Our target is a Suppressor of fused domain protein from Sporichthya, or possibly just one domain of it. The site we'll look at combines an aromatic, proline-rich stretch with a glutamate-rich helix and the loop that follows it.

Here is the target: MKTPSELIGKHYTDYFGRSHTVFEMDPPSAVTDRVPGLRMLEVTAGKRVDVVSYLTLGCWEAVQSLGVGCEFVFAAREPDVAHLGSLAAAAIAHCGHPDGRLDRGSVVQLDGPWLPGSECDRLLVTLPYPYGPELEHCRWKFRGQNNVARVLWLMPITAGEAAMVALDGIEALEARFEEVGVNFADPARHSAV

And here is our starting binder, a 63-residue minibinder: MEEYRRNAKILAMQAMKEGKELEGIKNFAEWRLKRFGFTDEEIEEILKEIEERYKKFMEEERQ

Predicted starting complex, target first:
Amino acid sequence: MKTPSELIGKHYTDYFGRSHTVFEMDPPSAVTDRVPGLRMLEVTAGKRVDVVSYLTLGCWEAVQSLGVGCEFVFAAREPDVAHLGSLAAAAIAHCGHPDGRLDRGSVVQLDGPWLPGSECDRLLVTLPYPYGPELEHCRWKFRGQNNVARVLWLMPITAGEAAMVALDGIEALEARFEEVGVNFADPARHSAV
Amino acid sequence: MEEYRRNAKILAMQAMKEGKELEGIKNFAEWRLKRFGFTDEEIEEILKEIEERYKKFMEEERQ
């Protein structure tokens, strides 16, 4: 019998397919005690997705309600171990606090910029737009219960962009992104506001 | 699904700023939206919006 993390892991490999190579990464030590069993994957760019992907396994098992929970994905132009730190911040914020559940529109403050010198020092939890609804939803049945894992995307944002979400809502920020054409795979990008 | 529609337009604008040609932008958007489960009718609407945005973008670049 497969565990939920094994089923979600299979969902990832089925989604990406053979043109992508999956590497299992060591989670940063700061997250290991906070989210026991957390795993992190790096997936190379390939035919289906032309960016590097970082994904969690174990967040669903750590926090779920009546068979509904989530995992996280980050998209990057280039591989960098620094991205694991941002993924860990989301896992801790979601799993490490009784009241800290993340959903679309949640903002997590990072300890510093995603990359040195970047204005992006926060992440925004949103839909996995580069990947589509097929990655977003992993469904399975267990003992007659329907289970769903949502794979939610971690978008690097700036302090000004986070302020816009807090004041005007996520849809206002996304409308601004549409106006300027933001590069979501670049955590070193300039602020849209 | 409205969020994925908006995101397709965000990506189109990014491609325009990178200097990609309209036909390439439309082909990529169409391919992606089909994979996301949009109907042909929805895709036609979105591609028209992308083309209109491209015309505005090119006009603004000449000014």

Everything we say about binding comes from scoring predicted structures, so structures and outcomes alike are computed rather than measured.

The binder's first helix runs across the site, from the target's Leu127 and Tyr129, past Glu178, to Gly181 and Asn183. Its second helix reaches the target's Tyr131 to Pro133, and its third touches Glu178. All mutations are in the binder, and we compare each variant with the parent, the best design so far.

## Variant 1: position 14

We begin with Gln14→Leu in the first helix, where the glutamine rests against the target's Gly181 and Asn183. Computed binding hardly moves, and we keep the parent.

Leucine retains Asn183 but leaves Gly181. Elsewhere, the binder's Arg6 gains a salt bridge to the target's Glu171, and its Arg32 a hydrogen bond to the target's Pro130 backbone, with no net benefit.

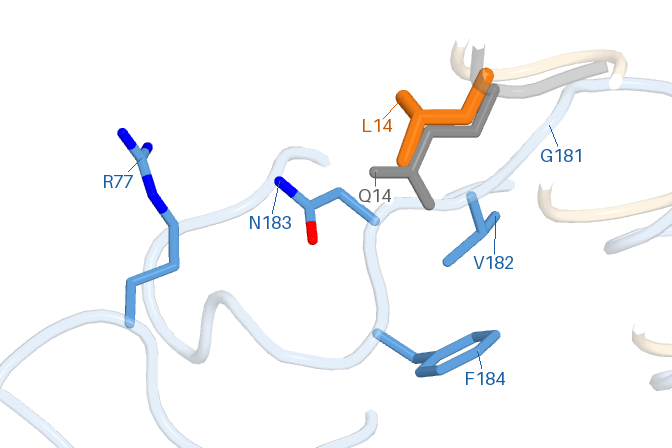
Gln14→Leu beside the target's Gly181 and Asn183, with the old side chain gray, the new one orange and target residues blue. Only one of the repeated predictions is pictured each time, with dashes for its possible hydrogen bonds; the discussion ignores those that don't recur across predictions.

## Variant 2: positions 3, 4, 17 and 36

Now we combine Glu3→Arg, Tyr4→Phe, Lys17→Ala and Phe36→Trp. Glu3 touches the target's Arg104, Leu127 and Tyr129, while Tyr4 lies across Leu127, Tyr129, Gly132 and Pro133 and hydrogen-bonds to Glu136. Lys17 bonds to the target's Val180 backbone, and Phe36 covers its Tyr131 to Pro133.

The set is expected to reduce affinity, so the parent stays. The variant cannot be placed reliably. Removing the hydrogen-bonding groups at positions 4 and 17 could matter, but we can't separate the mutations.

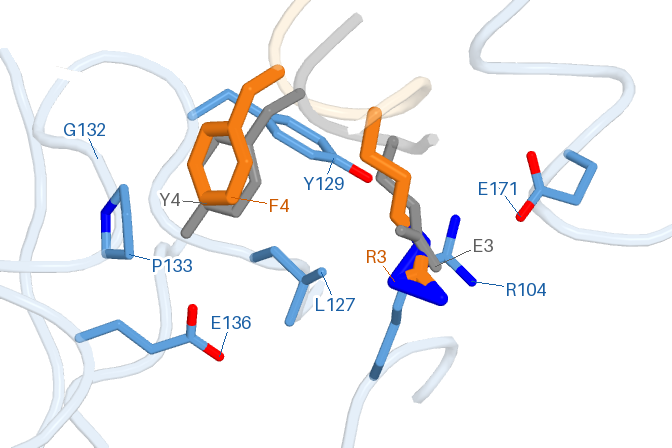
Tyr4→Phe and Glu3→Arg with the target's Arg104, Tyr129 and Glu136.

## Variant 3: position 7

Next comes Asn7→Tyr, in the first helix, where asparagine touches only the target's Tyr129. Computed binding goes up, and this becomes the parent.

Tyrosine keeps that contact and extends to the target's Pro130 and Phe184. Its ring probably covers nonpolar surface that asparagine is too short to reach, outweighing the loss of a hydrogen bond from the binder's Arg32 to the target's Tyr129 backbone.

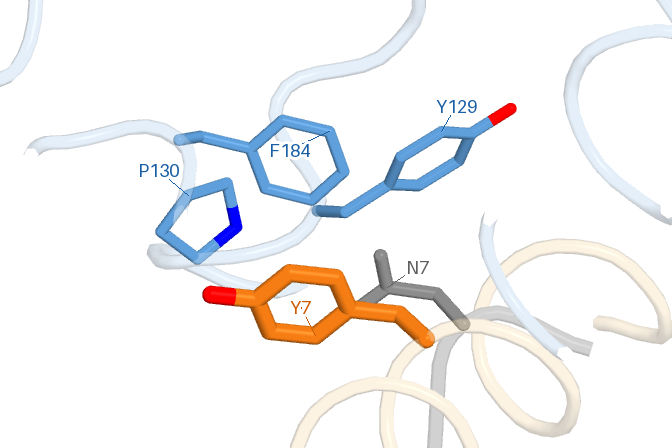
Asn7→Tyr among the target's Tyr129, Pro130 and Phe184.

## Variant 4: positions 4, 6, 7 and 14

Here we have Tyr4→Phe, Arg6→Asp, Tyr7→Met and Gln14→Arg. Tyr4 bonds to the target's Glu136, Arg6 pairs with its Glu178, Tyr7 sits on its Tyr129, Pro130 and Phe184, and Gln14 meets its Gly181 and Asn183.

Computed binding goes down sharply, and we discard the variant, which has no dependable pose. Aspartate facing the target's glutamates is a plausible problem, though any of these mutations could contribute.

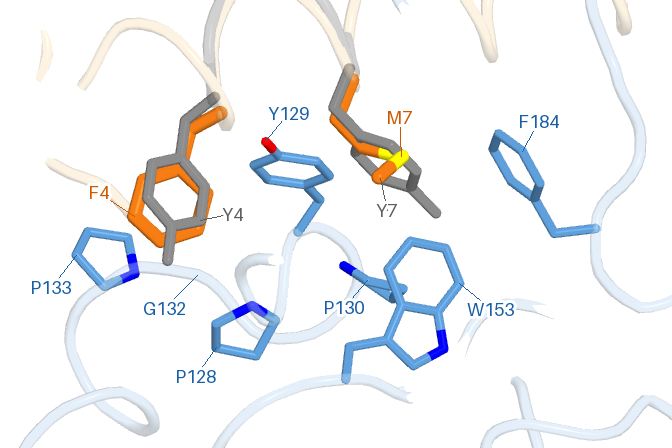
Tyr4→Phe and Tyr7→Met, overlaid on the parent's pose near the target's Tyr129, Pro133 and Phe184.

## Variant 5: position 32

Over on the second helix, take Arg32→Glu. In this parent, the arginine hydrogen-bonds to the backbone of the target's Pro130. The mutation is expected to reduce affinity greatly, so arginine stays.

We get no trustworthy placement. Glutamate cannot donate that hydrogen bond, and it brings negative charge toward an acidic site, either of which might explain the loss.

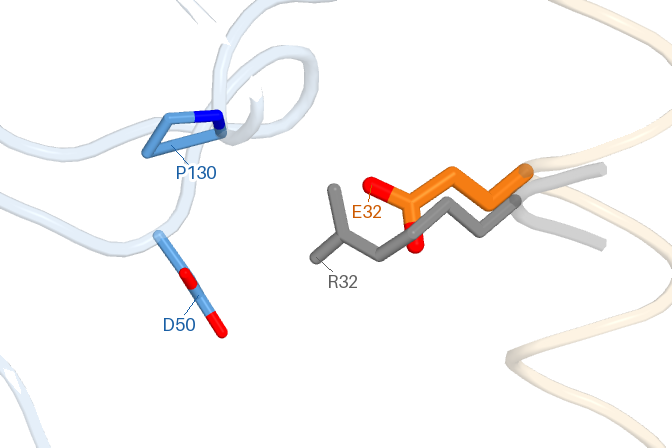
Arg32→Glu, overlaid on the parent's pose with the target's Asp50 and Pro130.

## Variant 6: position 13

What about Met13→Tyr? This first-helix methionine lies against the target's Gly181. Computed binding goes down a long way, and the parent stands.

The prediction settles on no clear pose. A rigid ring may fit poorly so close to the target's backbone, but that is only an inference.

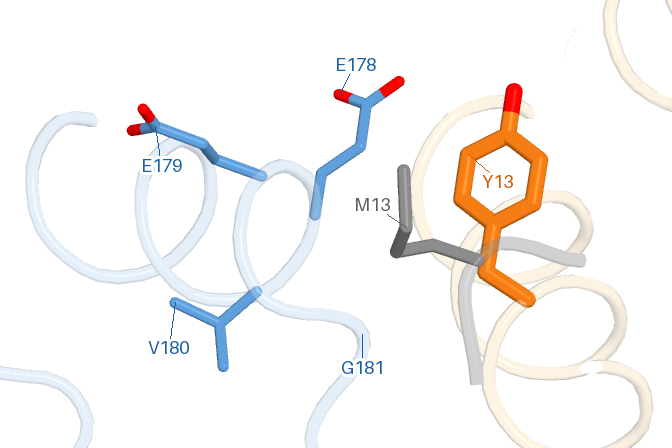
Met13→Tyr beside the target's Glu178 to Gly181.

## Variant 7: position 14

We return to Gln14→Leu, now with Tyr7 in the binder. The glutamine still contacts the target's Gly181 and Asn183. This time the mutation is expected to enhance affinity, and we carry it forward.

Leucine holds both contacts, whereas earlier it held only Asn183. Perhaps Tyr7 seats the helix so that a nonpolar side chain fits better here. The same mutation can fare differently in different parents.

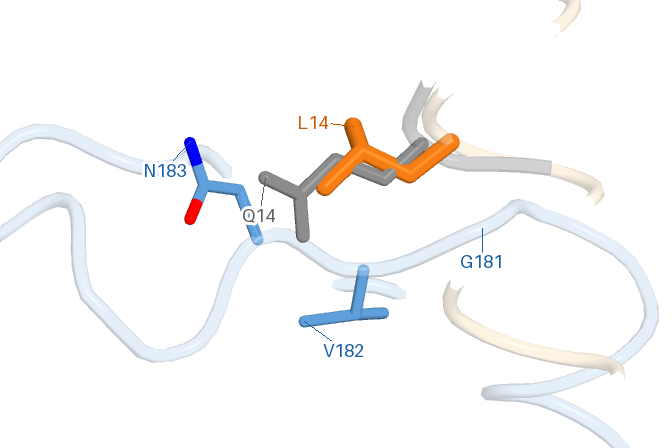
Gln14→Leu against the target's Gly181, Val182 and Asn183.

## Variant 8: position 13

Now consider Met13→Lys, again replacing the side chain that touches the target's Gly181. Computed binding goes down steeply, so we keep methionine.

The binder's position becomes uncertain. Lysine is flexible and might seem suited to the nearby glutamates, and the contacts don't explain the drop.

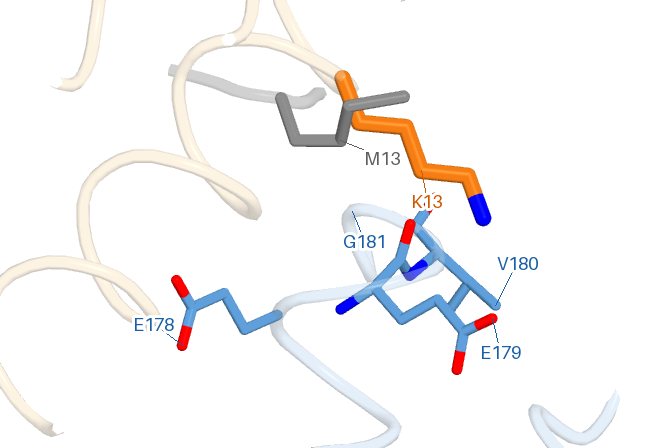
Met13→Lys, overlaid on the parent's pose by the target's Glu178 to Gly181.

## Variant 9: position 9

With Lys9→Tyr, we replace a first-helix residue that leans on the target's Glu178 and forms a salt bridge with it. Up goes computed binding, giving us a new parent.

Tyrosine lies against Glu178, and the binder's Arg53 now supplies a salt bridge to it. The binder's Arg35 also gains contact with the target's Arg48, while its Met1 slips away from Pro133. The ring may add packing while another residue takes over the charge pairing.

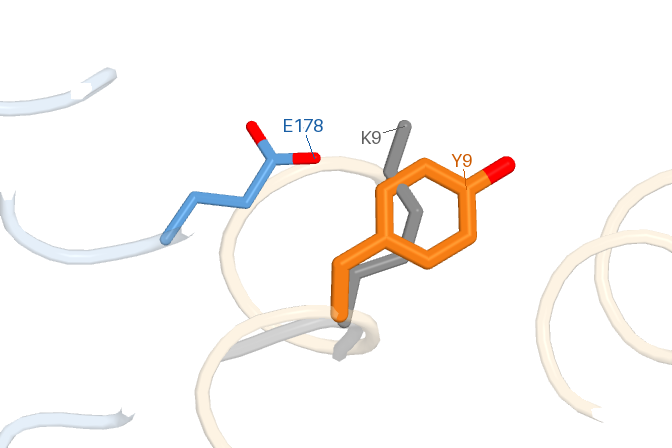
Lys9→Tyr next to the target's Glu178.

## Variant 10: positions 1, 3, 7 and 9

This variant carries Met1→Trp, Glu3→Arg, Tyr7→Phe and Tyr9→Pro. Met1 only grazes the target's Pro133, and Glu3 contacts its Leu127 and Tyr129. Tyr7 covers the target's Tyr129, Pro130 and Phe184, and Tyr9 its Glu178.

Together they are expected to reduce affinity severely, and none is kept. No convincing complex emerges. Proline in mid-helix is a natural suspect because it breaks backbone hydrogen bonding, but it isn't tested alone.

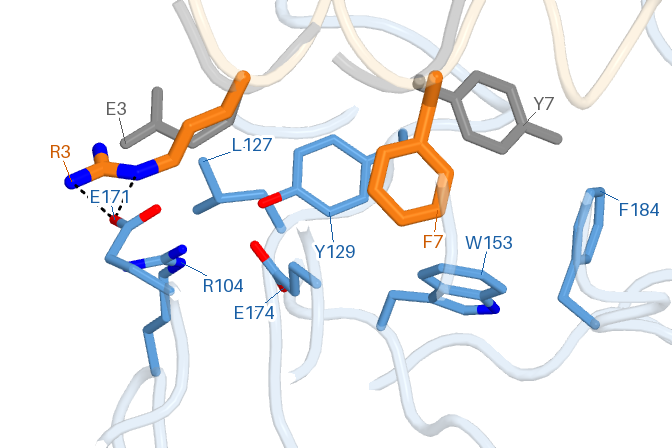
Glu3→Arg and Tyr7→Phe with the target's Arg104, Tyr129 and Phe184.

## Variant 11: positions 6, 7, 10 and 35

Next are Arg6→Leu, Tyr7→Gln, Ile10→Ala and Arg35→Lys. Arg6 pairs with the target's Glu171 and Glu178, and Tyr7 occupies the patch around its Pro130. Ile10 touches the target's Phe177, Glu178, Gly181 and Phe184, and Arg35 its Arg48.

Computed binding goes down heavily, leaving the parent in place. The binder is modelled somewhere else entirely: Leu6 and Ala10 meet the target's Val31, Gln7 bonds to its Gln109 and Asp111 backbones, and Lys35 touches its Pro113. Removing charge pairing and nonpolar bulk together probably leaves too little to hold the original site.

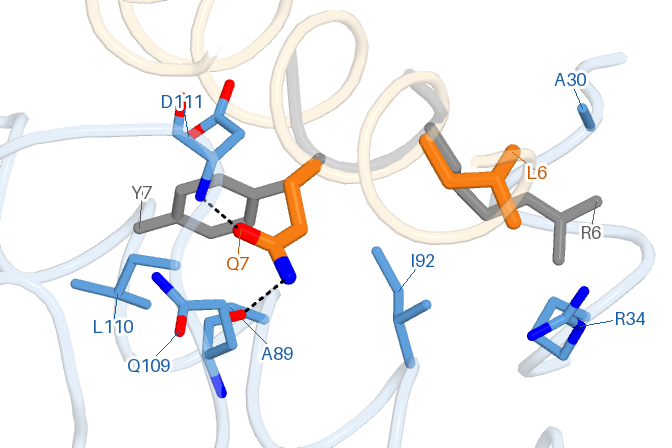
Arg6→Leu and Tyr7→Gln near the target's Arg34, Gln109 and Asp111, with the parent overlaid on the variant's pose.

## Variant 12: position 3

Let's look at Glu3→Pro, where glutamate contacts the target's Leu127 and Tyr129. Computed binding is essentially unchanged, and the parent remains.

Proline makes the same contacts, which suggests the charge is dispensable. It is also generally tolerated in a helix's first turn, where it sits here.

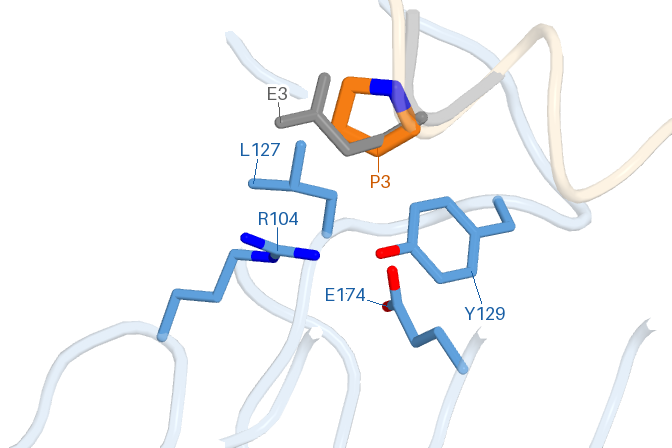
Glu3→Pro beside the target's Leu127 and Tyr129.

## Variant 13: positions 3, 7, 18 and 36

Now we take Glu3→Asp, Tyr7→Gln, Glu18→Ala and Phe36→Met. Glu3 and Tyr7 both touch the target's Tyr129, with Tyr7 also reaching Pro130 and Phe184. Glu18 just brushes the target's Asn183, and Phe36 covers its Tyr131 to Pro133.

We see computed binding go down substantially, and we stay with the parent. The pose is unresolved. Losing the rings at positions 7 and 36 may be costly, though neither loss is isolated.

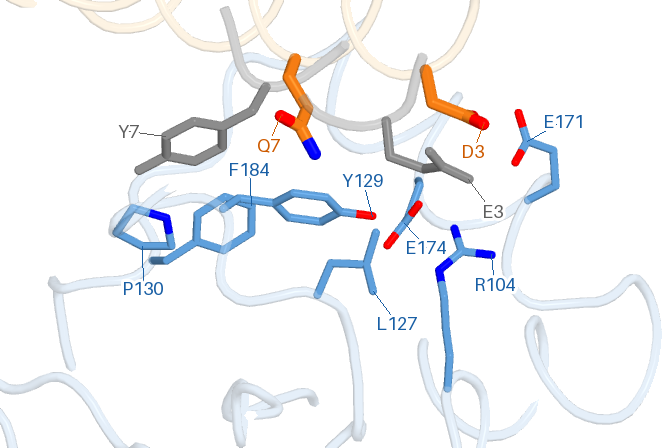
Glu3→Asp and Tyr7→Gln, overlaid on the parent's pose with the target's Leu127, Tyr129 and Phe184.

## Variant 14: positions 3, 13, 15 and 28

Here the mutations are Glu3→Pro, Met13→Lys, Ala15→Gln and Phe28→Glu. Glu3 meets the target's Leu127 and Tyr129, and Met13 its Gly181, while Ala15 and Phe28 have no consistent contact with it.

The combination is expected to enhance affinity, and the whole set goes forward. Pro3 preserves the old contacts, and Gln15 and Glu28 stay off the interface. Lys13 keeps the target's Gly181 and adds a hydrogen bond to its Glu179 backbone.

That bond may help, but recall that lysine alone sharply lowered computed binding in an earlier parent. Its effect apparently depends on the surrounding sequence, and we can't credit any single mutation.

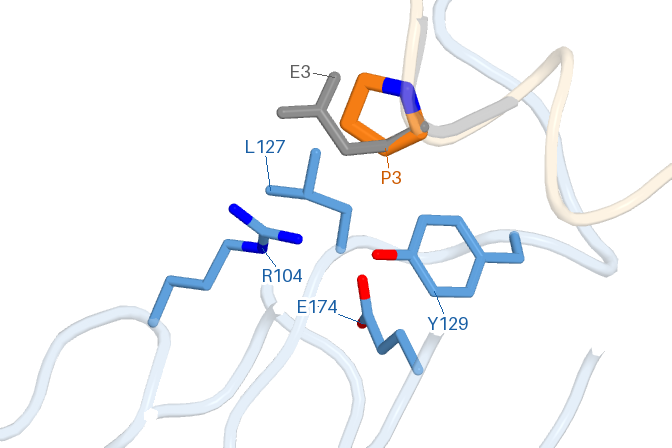
Glu3→Pro with the target's Arg104, Leu127 and Tyr129.

## Variant 15: position 36

Consider Phe36→Tyr, on the second helix, where the ring lies over the target's Tyr131, Gly132 and Pro133. Computed binding goes up, and we adopt the mutation.

Tyrosine preserves the packing and adds hydrogen bonds to the backbone of the target's Tyr129 and Pro130. The likely advantage is a hydroxyl delivered to exposed backbone by a ring that already fits.

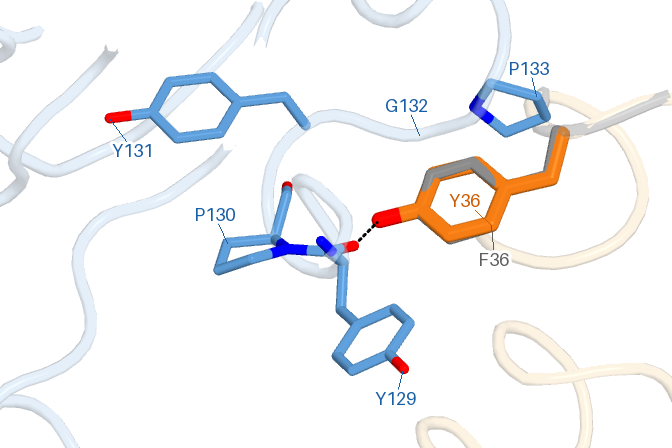
Phe36→Tyr along the target's Tyr129 to Pro133.

## The resulting design

That last variant is our best overall, with a confidently modelled interface and predicted binding far above the start. It carries Glu3→Pro, Asn7→Tyr, Lys9→Tyr, Met13→Lys, Gln14→Leu, Ala15→Gln, Phe28→Glu and Phe36→Tyr.

Its sequence is: MEPYRRYAYILAKLQMKEGKELEGIKNEAEWRLKRYGFTDEEIEEILKEIEERYKKFMEEERQ

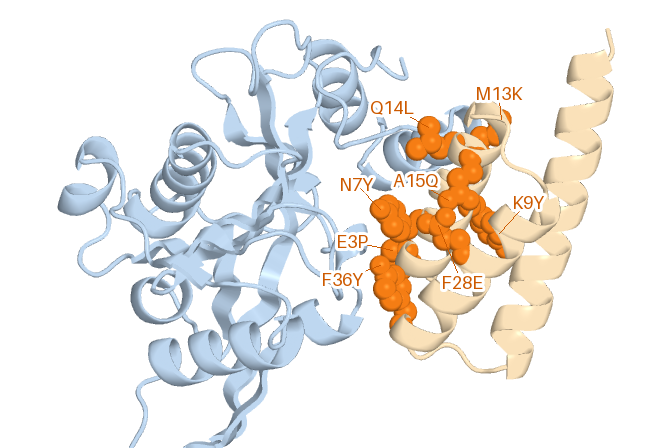
The whole final complex, with the target pale blue, the binder pale orange and side chains that differ from the start as orange spheres.

So what does this target want? Around its Tyr129 to Pro133, the predictions favor tyrosines at binder positions 7 and 36, the first reaching Phe184 and the second bonding to backbone. Tyr4 and Ile10 also carry the modelled interface, although neither is tested alone.

Along the target's acidic helix, the favored arrangement has the binder's Arg6 and Arg53 supplying positive charge and Tyr9 lying against Glu178. Toward the following loop, the binder's Leu14 provides packing, while Lys13 and Lys17 bond to target backbone. The benefit of Leu14 and the tolerance of Lys13 both depend on context.

The predictions argue against glutamate at binder position 32 and tyrosine at 13. Less directly, they warn against proline in mid-helix, and against stripping out the charge at 6 together with the bulk at 7 and 10.